Q: The target is the enamine deaminase RidA from Streptomycetaceae: MSRELIVRGKVPGYRYSPGVVVGDTAYLAGHFGVDGEGKLVADDVAGQGRRALENMGATLAAAGMRLGDVVSMRVWLTTYDDMPAFDAVYGEFFATDPPARTAFMVQRLPLGAAVELDAIAVRDSAEVKARLA

The starting antibody Fv, numbered sequentially along each chain, is: VH: QVQLVQSGAEVKKPGSSVKVSCRASGGSSFSLKLSWVRQAPGQGLEWMGGIIVTIDLEHYAQKFQGRVTITADASTSTAYMELSSLRSEDTAVYYCARHSYLKDKETKSTISVMAYWGQGTLVTVSS VL: AIRMTQSPSSVSASVGDRVTITCRASQSIYHYLAWYQQKPGKAPKLLIYSARNLPSGVPSRFSGSGSGTDFTLTISSLQPEDFATYYCQQSNGAFLTFGPGTKVDIK

Here is the predicted structure of the unmutated complex.
């Protein structure tokens, strides 16, 4: 299989792809609540989280995918005290049938960020076929 | 100085559809989050659904699922709400509302809230 | 869906009275509650956000309190321009819900 590179949102001079597509699967790099110049848009986890999810949606759109195609999400926080505020914002984007999610705390994040997100998405996977028990 | 201007009043027959527009101007133009809220005569406010315009992410209240379609055109800063299979009980004023991000003074969190409202669009469904 | 109730459904009060309106959610919505004022023939106006925060331009006689499931809007001294219907609205998640409204009539 060959790969397709998502180049939208790449910070010049850094060695990474914002996402890599192989077949129907997108592997996303870490996303932050940053503007087009790479600056954090807020000092709190809710403002940053909302923009990080919007930025992730835009990255997926460049590959013909949507946030609904995310099947696995990782949430990188610097304190668990931020989890309730982040989760409220997260629920604005993932209301029904949310992806698998892992949240964990790290000592520091790039840019001094309060949250970083990465994800795996699968093309056209948003529809639920069954609820397994 | 955010302004929301909605399309004009409409009179519709049962079984038809209506599409109401809402054009935003002023403020930064945005990753827009918009909601549609209706109010039948003498009744309360009822949220129908919303959209995050830049990523085309919509959610609908269960009551309207399957009958409502919310869309947006980011290049014109315009959102649309289409309600199909109209009935007399769909007679209402339909509002668009734009969300703002405001700081909670105590928690310091940025909160999303419907801060700006359009003038409303009366849709009358009569045979 | 998170259900919202309000009490009372209506109230008649005199200018200068203290008016208290309550709002209850069917499950915890933390602080994610807003209050709106709507005058006849007008669009709703944001009055309180995040349970107790006043936006710029809202008179200080309005205050909000509560968290979790129980919330209160208080008008400390009712004025003639406060004749309106007041709605609470939860925003915990992507699906928003209004309360049924409380009509305040000035006698």
């Amino acid at each position: 299989m060959s790969r397709e590179l998502i180049v939208r949102g790449k910070v010049p001079g850094y060695r990474y792809s914002p996402g890599v597509v192989v077949g129907d699967t997108a592997y996303l790099a870490g996303h932050f609540g940053v503007d087009g110049e790479g600056k954090l848009v807020a000092d709190d986890v809710a403002g940053q989280g909302r923009r990080a999810l919007e930025n992730m949606g835009a990255t997926l759109a460049a590959a013909g995918m949507r946030l609904g195609d995310v099947v696995s999400m990782r949430v990188w926080l610097t304190t668990y005290d931020d989890m309730p505020a982040f989760d409220a914002v997260y629920g604005e984007f993932f209301a029904t049938d949310p992806p698998a999610r892992t949240a964990f705390m790290v000592q520091r994040l790039p840019l001094g960020a309060a949250v970083e997100l990465d994800a795996i998405a699968v093309r056209d996977s948003a529809e639920v076929k069954a609820r397994l028990a | 100085q955010v302004q929301l201007v909605q399309s004009g009043a409409e009179v519709k027959k049962p079984g038809s559809s209506v599409k109401v527009s809402c054009r935003a101007s002023g403020g930064s133009s945005f990753s827009l989050k918009l909601s549609w809220v209706r109010q039948a005569p003498g009744q309360g406010l009822e949220w129908m659904g919303g959209i995050i315009v830049t990523i085309d992410l919509e959610h609908y209240a269960q009551k309207f699922q399957g009958r409502v379609t919310i869309t947006a055109d980011a290049s014109t800063s315009t959102a649309y709400m289409e309600l199909s299979s109209l009935r007399s009980e769909d007679t209402a004023v339909y509002y668009c509302a734009r969300h703002s991000y405001l700081k909670d003074k105590e928690t310091k969190s940025t909160i999303s809230v419907m801060a700006y409202w359009g003038q409303g669009t009366l849709v009358t469904v009569s045979s | 869906a998170i259900r919202m109730t309000q009490s009372p459904s209506s109230v008649s009060a005199s200018v200068g009275d203290r008016v208290t309106i309550t709002c209850r959610a069917s499950q915890s919505i933390y602080h994610y509650l807003a209050w709106y004022q709507q005058k006849p023939g007008k669009a709703p106006k944001l009055l309180i956000y995040s349970a107790r925060n006043l936006p710029s331009g809202v008179p200080s006689r309005f205050s909000g309190s509560g968290s979790g499931t129980d919330f209160t809007l208080t008008i400390s001294s009712l004025q003639p321009e406060d004749f309106a219907t007041y709605y609470c609205q939860q925003s915990n998640g992507a699906f928003l819900t209004f309360g049924p409204g409380t009509k305040v009539d000035i006698k």

A: All the structures and binding outcomes here come from computation, not from measurement.

Q: Trial 1 edits the light chain of the starting design, our template. What does L:F95M do?

A: It gives a predicted loss. In CDR-L3, L:F95 rests against target loop residues A95 and T96. The methionine variant cannot be placed reliably, so its contacts are unknown, but a flexible chain may cover this patch less well than a flat ring.

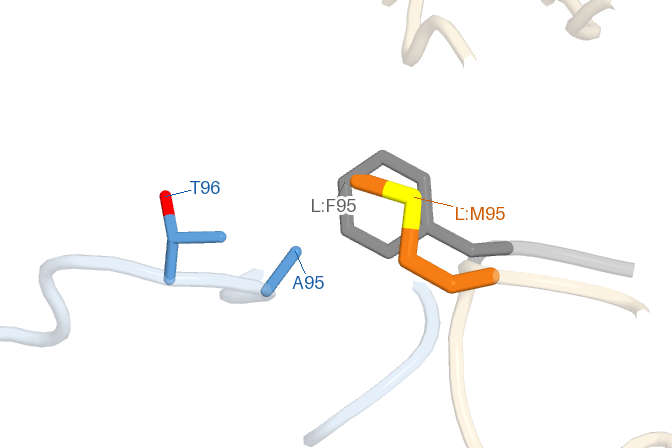
L:F95M beside target A95 and T96, with the old side chain gray, the new one orange and target residues blue. Here and below, any dashes link polar atoms that lie close in one sampled model; the text counts only contacts that most of the models share.

Q: Trial 2 is H:I55H + H:S112D + L:N92Y. How does it fare?

A: The calculation disfavors it. H:I55 in CDR-H2 nestles among target E54, G57, L67 and F93, while H:S112 only grazes target R50 and E92, and L:N92 brushes target A88. No dependable pose emerges. Polar histidine may suit that largely hydrophobic patch poorly, though any of the edits could be responsible.

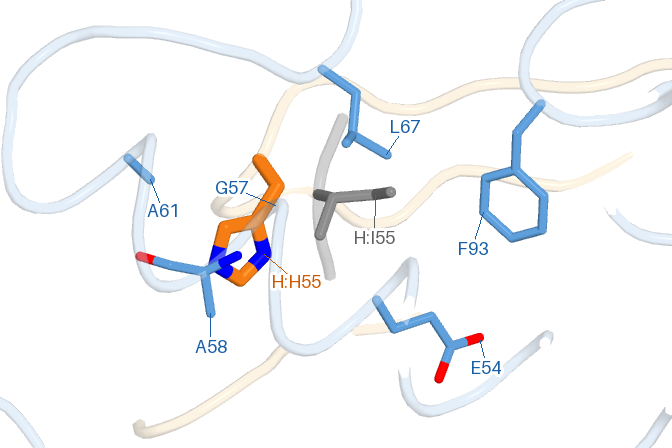
H:I55H with target E54, G57, L67 and F93.

Q: What about trial 3, H:T110D?

A: This edit is predicted to be harmful. H:T110 in CDR-H3 hydrogen bonds to target D44 through both backbone and side chain, and lies against target G47. The variant's pose is uncertain, but aspartate plausibly costs the hydroxyl's bond and brings negative charge next to an acid.

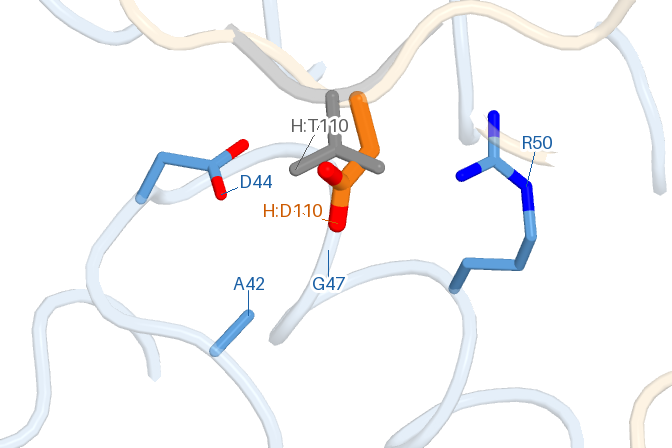
H:T110D laid onto the template's pose, near target D44, G47 and R50.

Q: And trial 4, H:S31D + H:L57Q + L:A94L?

A: That is a poorer predicted binder. In the template, H:S31 hydrogen bonds to target E54 and H:L57 touches target F93. L:A94 sits against target E92 and A95, its backbone bonded to that of target G91. With no trustworthy new pose, charge repulsion, lost hydrophobic contact and crowding are all possible causes.

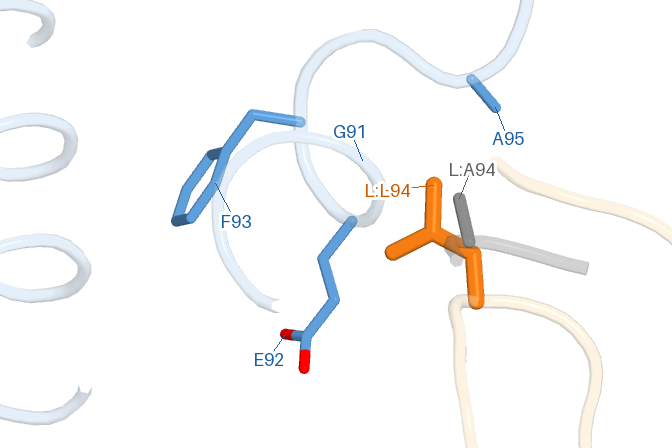
L:A94L among target G91, E92, F93 and A95.

Q: Trial 5 brings H:I52F + H:L57I + H:K108Q. What happens?

A: A predicted loss follows. H:I52 and H:L57 both lean on target F93 from CDR-H2, whereas H:K108 just skims target D44. The model cannot settle on a binding position for the variant. Both CDR-H2 replacements remain hydrophobic, so shape may matter here, although removing a positive charge near the target's acidic loop could also contribute.

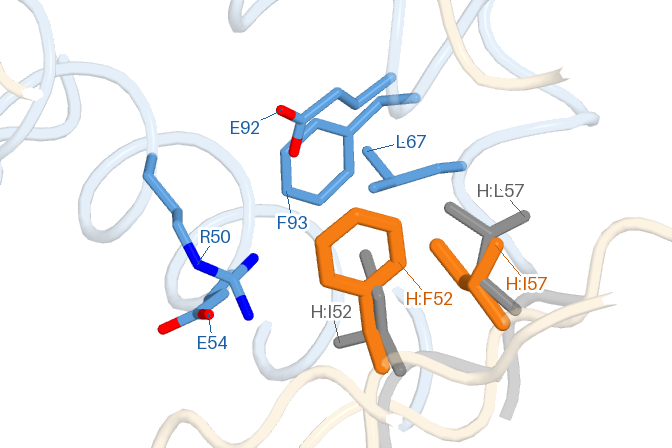
H:I52F + H:L57I near target E54, L67 and F93.

Q: How does H:T110K + H:S112D + L:G93K do in trial 6?

A: It is disfavored by the calculation. It replaces the threonine bonded to target D44, along with small residues at the edge of contact: H:S112 by target R50 and E92, and L:G93 by target A88, G91 and E92. The new arrangement is unresolved. Both charges have now appeared at H:110 in predicted losses, hinting that threonine's compact shape and hydroxyl matter.

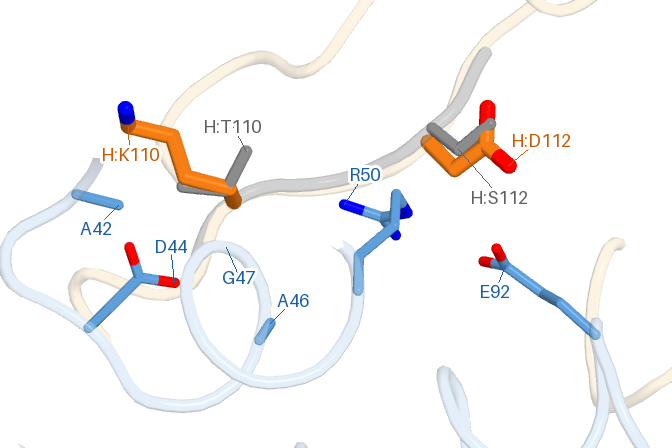
H:T110K + H:S112D with target D44, G47, R50 and E92.

Q: Trial 7 is H:I52V + L:Y32A + L:A94Q. What is the outcome?

A: The set is predicted to be harmful. It trims H:I52, which meets target F93, and removes the CDR-L1 ring that covers target A88. It also enlarges L:A94 where the backbones meet at target G91. Thinner packing or crowding could explain the result, but the model offers no reliable pose to check.

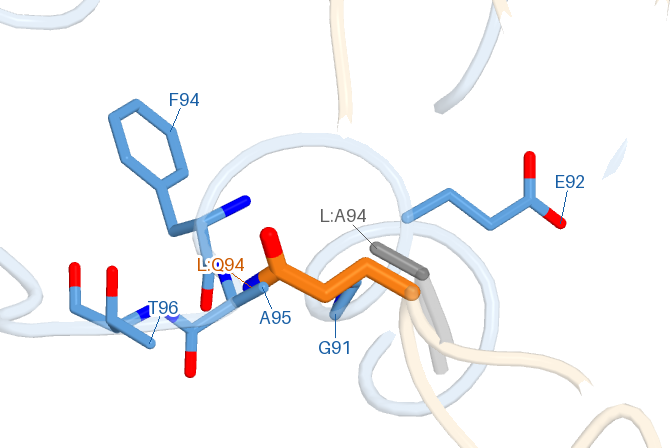
L:A94Q laid onto the template's pose, beside target G91, E92 and A95.

Q: What does H:S109T do in trial 8?

A: It makes a poorer predicted binder. H:S109 in CDR-H3 has only glancing contact with target D44, A46 and A85, and the variant's placement is unclear. Those contacts do not explain the result; perhaps branching close to the backbone disturbs the loop.

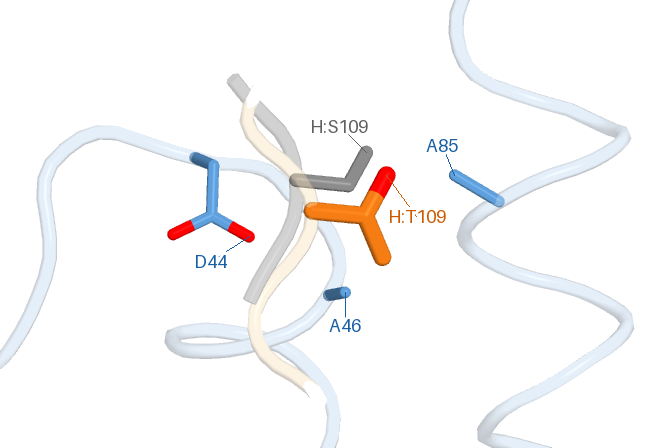
H:S109T near target D44, A46 and A85.

Q: And H:K33A + H:K103H + L:A94N in trial 9?

A: The result is a predicted loss. In the template, H:K33 forms a salt bridge with target E92, and H:K103 pairs with target D43 and D44. Alanine and mostly neutral histidine are unlikely to sustain those pairings, while L:A94 again grows beside target G91. No firm pose separates these effects.

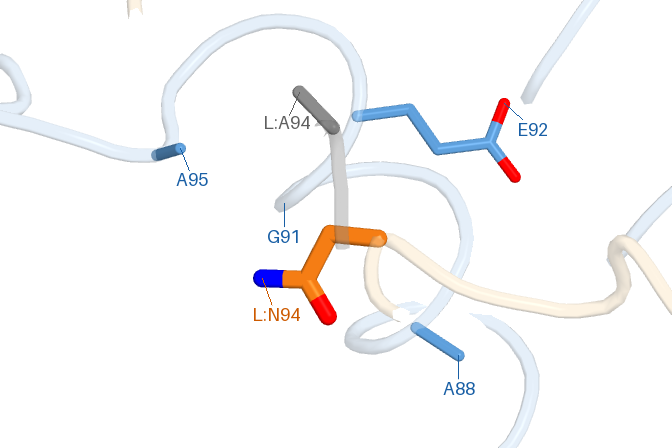
L:A94N with target A88, G91, E92 and A95.

Q: Trial 10 is H:L57W + H:Y101W + H:S109T. How does it compare?

A: The calculation disfavors this combination. Bulky tryptophans replace the leucine on target F93 and the CDR-H3 tyrosine on target R50, and where they would sit is uncertain. H:S109T is already a predicted loss alone, so this says little about either tryptophan.

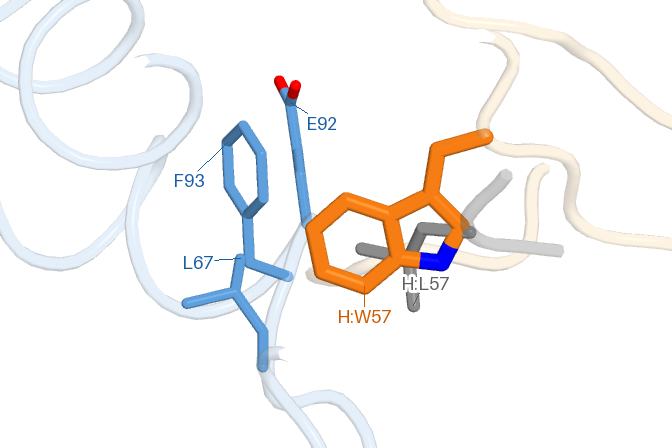
H:L57W beside target L67, E92 and F93.

Q: What comes of trial 11, H:I55F + H:S109M + L:Y32F?

A: It is a poorer predicted binder. H:I55F puts a ring where isoleucine fits by target G57 and F93. H:S109M removes a hydroxyl near target D44, and L:Y32F removes one from the ring on target A88. A less polar surface is evidently no guarantee, but without a credible pose the cause stays open.

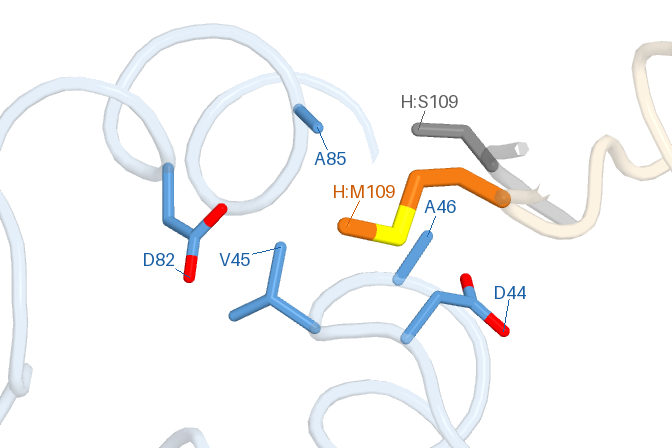
H:S109M laid onto the template's pose, near target D44, A46 and A85.

Q: And trial 12, H:I55L + H:Y101L + L:G93S?

A: These edits are predicted to be harmful together. They reshape the side chain by target G57 and F93, take the ring off target R50, and add a side chain near target G91. The variant's docking is again uncertain. Histidine, phenylalanine and leucine at H:55 all accompany predicted losses, suggesting that isoleucine's shape fits, though none is tested alone.

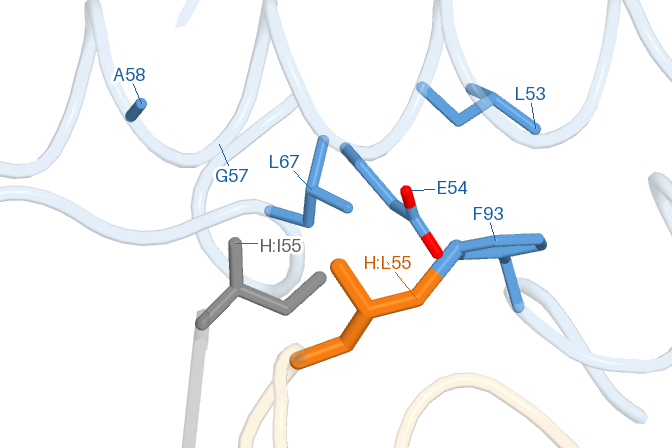
H:I55L among target E54, G57, L67 and F93.

Q: Trial 13 is H:T54M. What does it do?

A: It gives a predicted gain and becomes the template. H:T54 in CDR-H2 has no consistent contact with the target, whereas methionine lies against target E54. Its extra length probably lets it reach the helix, where a glutamate's carbon stem offers packing surface despite its charged tip.

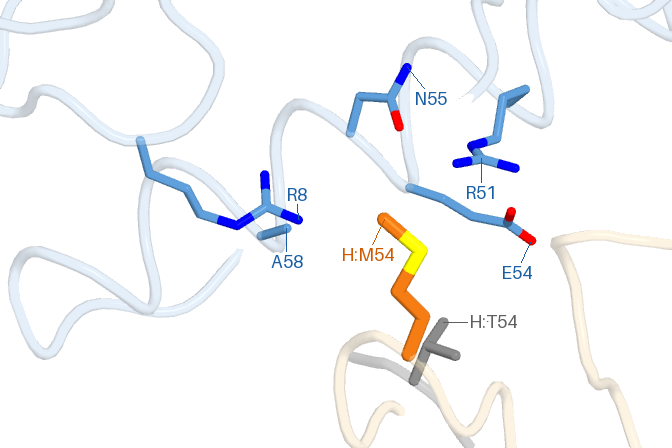
H:T54M near target R51, E54, N55 and A58.

Q: How does trial 14, H:S109Q + L:N92L + L:L96K, fare?

A: It is favored by the calculation, and all three edits carry forward. Where serine only grazed, H:Q109 fits against target D44, A46 and A85 and hydrogen bonds to the backbone of target V45 and A46. L:L92 comes into faint contact with target A88, and L:96 has no lasting contact before or after.

Glutamine is the likeliest contributor, though it is not isolated. It combines reach with an amide that can bond at the start of a helix, a combination that serine, threonine and methionine lack.

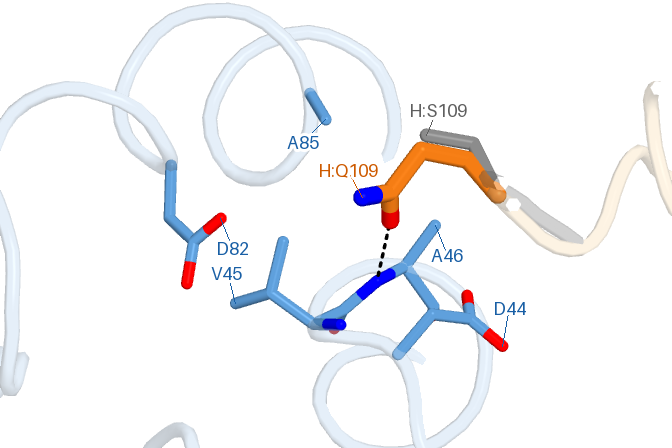
H:S109Q with target D44, V45, A46 and A85.

Q: What about trial 15, H:E58I + H:Y101D + H:I111V?

A: This is a better predicted binder and the new template. H:58 stays clear of the target, and H:111 brushes target R50 both before and after. H:D101 only grazes that arginine, which tyrosine had packed against, while H:S112 now presses on it. H:S31 and H:M54 lose their contacts with target E54.

These contacts do not readily explain the gain. Negative charge near the arginine may help, something neither tryptophan nor leucine at H:101 supplies.

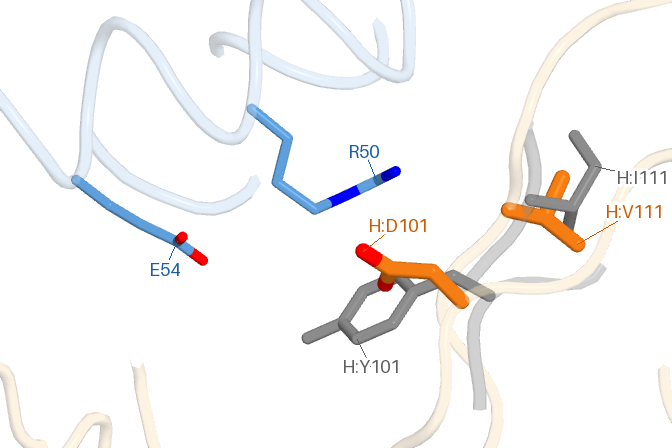
H:Y101D + H:I111V beside target R50 and E54.

Q: Trial 16 is H:S28D + H:K33R + L:P55L. What happens?

A: The set is predicted to be helpful, so it joins the template. Beforehand, none of these positions holds a stable contact, including H:K33, which no longer pairs with target E92. Now, in CDR-H1, H:D28 forms a salt bridge with target R51 and H:R33 forms one with target E54, although it also comes near the like charge of target R50. H:F30 gains contact with target A58, and H:S31 regains its bond to target E54. L:L55 stays out of contact.

Matching the helix's charges probably outweighs the repulsion, but the credit cannot be divided.

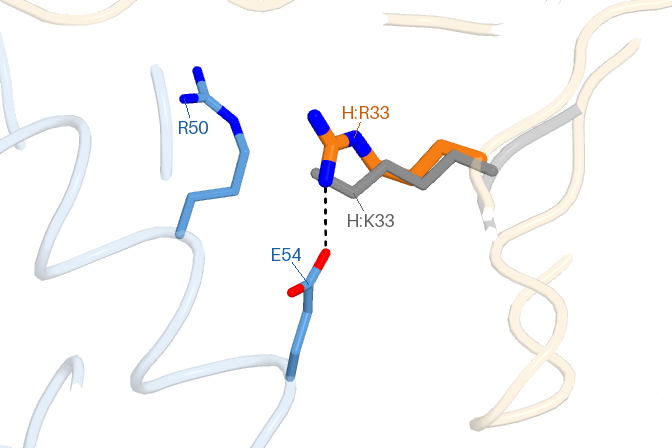
H:K33R with target R50 and E54.

Q: And trial 17, H:Q109N + H:A115Q + L:K96P?

A: That is a large predicted loss, and the template stands. H:Q109 bonds to the backbone of target V45 and A46; asparagine instead bonds to that of target D43 and rests on target V41 and A42. The whole pose moves. H:F30 leaves target R51, E54 and A58, while H:I52, H:I55 and H:L57 pick up target E54, A61 and L67, respectively.

The shorter amide may be unable to reach glutamine's site. Neither H:115 nor L:96 contacts the target steadily, but their edits, particularly a proline in CDR-L3, could alter loop shape.

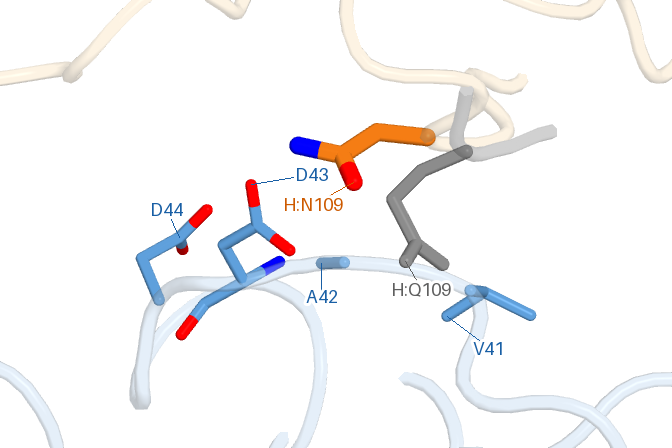
H:Q109N near target V41, A42, D43 and D44, with the earlier binder laid onto the new pose.

Q: Which design is best overall?

A: The template from trial 16, a far better predicted binder than the start, with a confidently modelled interface. It carries H:S28D + H:K33R + H:T54M + H:E58I + H:Y101D + H:S109Q + H:I111V + L:P55L + L:N92L + L:L96K.

Its sequence is: VH: QVQLVQSGAEVKKPGSSVKVSCRASGGDSFSLRLSWVRQAPGQGLEWMGGIIVMIDLIHYAQKFQGRVTITADASTSTAYMELSSLRSEDTAVYYCARHSDLKDKETKQTVSVMAYWGQGTLVTVSS VL: AIRMTQSPSSVSASVGDRVTITCRASQSIYHYLAWYQQKPGKAPKLLIYSARNLLSGVPSRFSGSGSGTDFTLTISSLQPEDFATYYCQQSLGAFKTFGPGTKVDIK

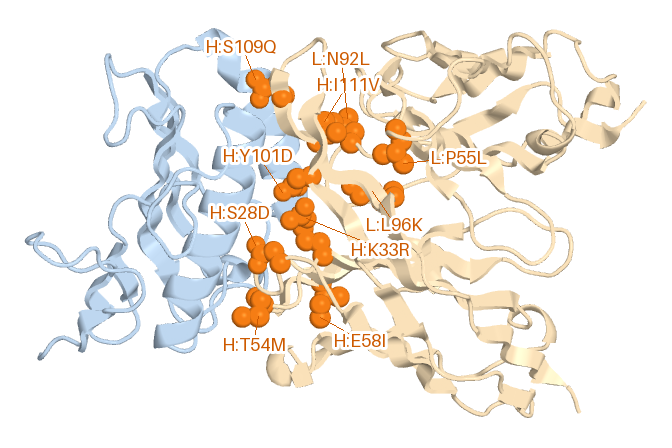
The whole final complex, with the target pale blue, the binder pale orange and side chains that differ from the start as orange spheres.

Q: What does this target want from a binder?

A: The predictions favor complementary charges along the helix bearing target R50, R51 and E54. In the final model, H:D101 forms a salt bridge with target R50, H:D28 with target R51 and H:R33 with target E54, supported by H:S31's hydroxyl and H:F30's ring. In the target's loops, D43 and D44 pair with H:K103, and R66 with H:D56.

Around target D44 to A46, they favor well-placed hydrogen bonding: threonine at H:110 and a long amide at H:109. Target F93 takes aliphatic side chains from H:I52, H:I55 and H:L57, with H:H59 alongside. The light chain supplies rings at L:32 and L:95 for target A88, A95 and T96, and a small L:A94 where the backbones meet at target G91.

The clearest things to avoid, from single edits, are aspartate at H:110, threonine at H:109 and methionine at L:95. On the weaker evidence of combined edits, the predictions also disfavor shortening H:Q109, enlarging L:A94, removing the positive charges at H:33 and H:103, and reshaping the cluster on target F93.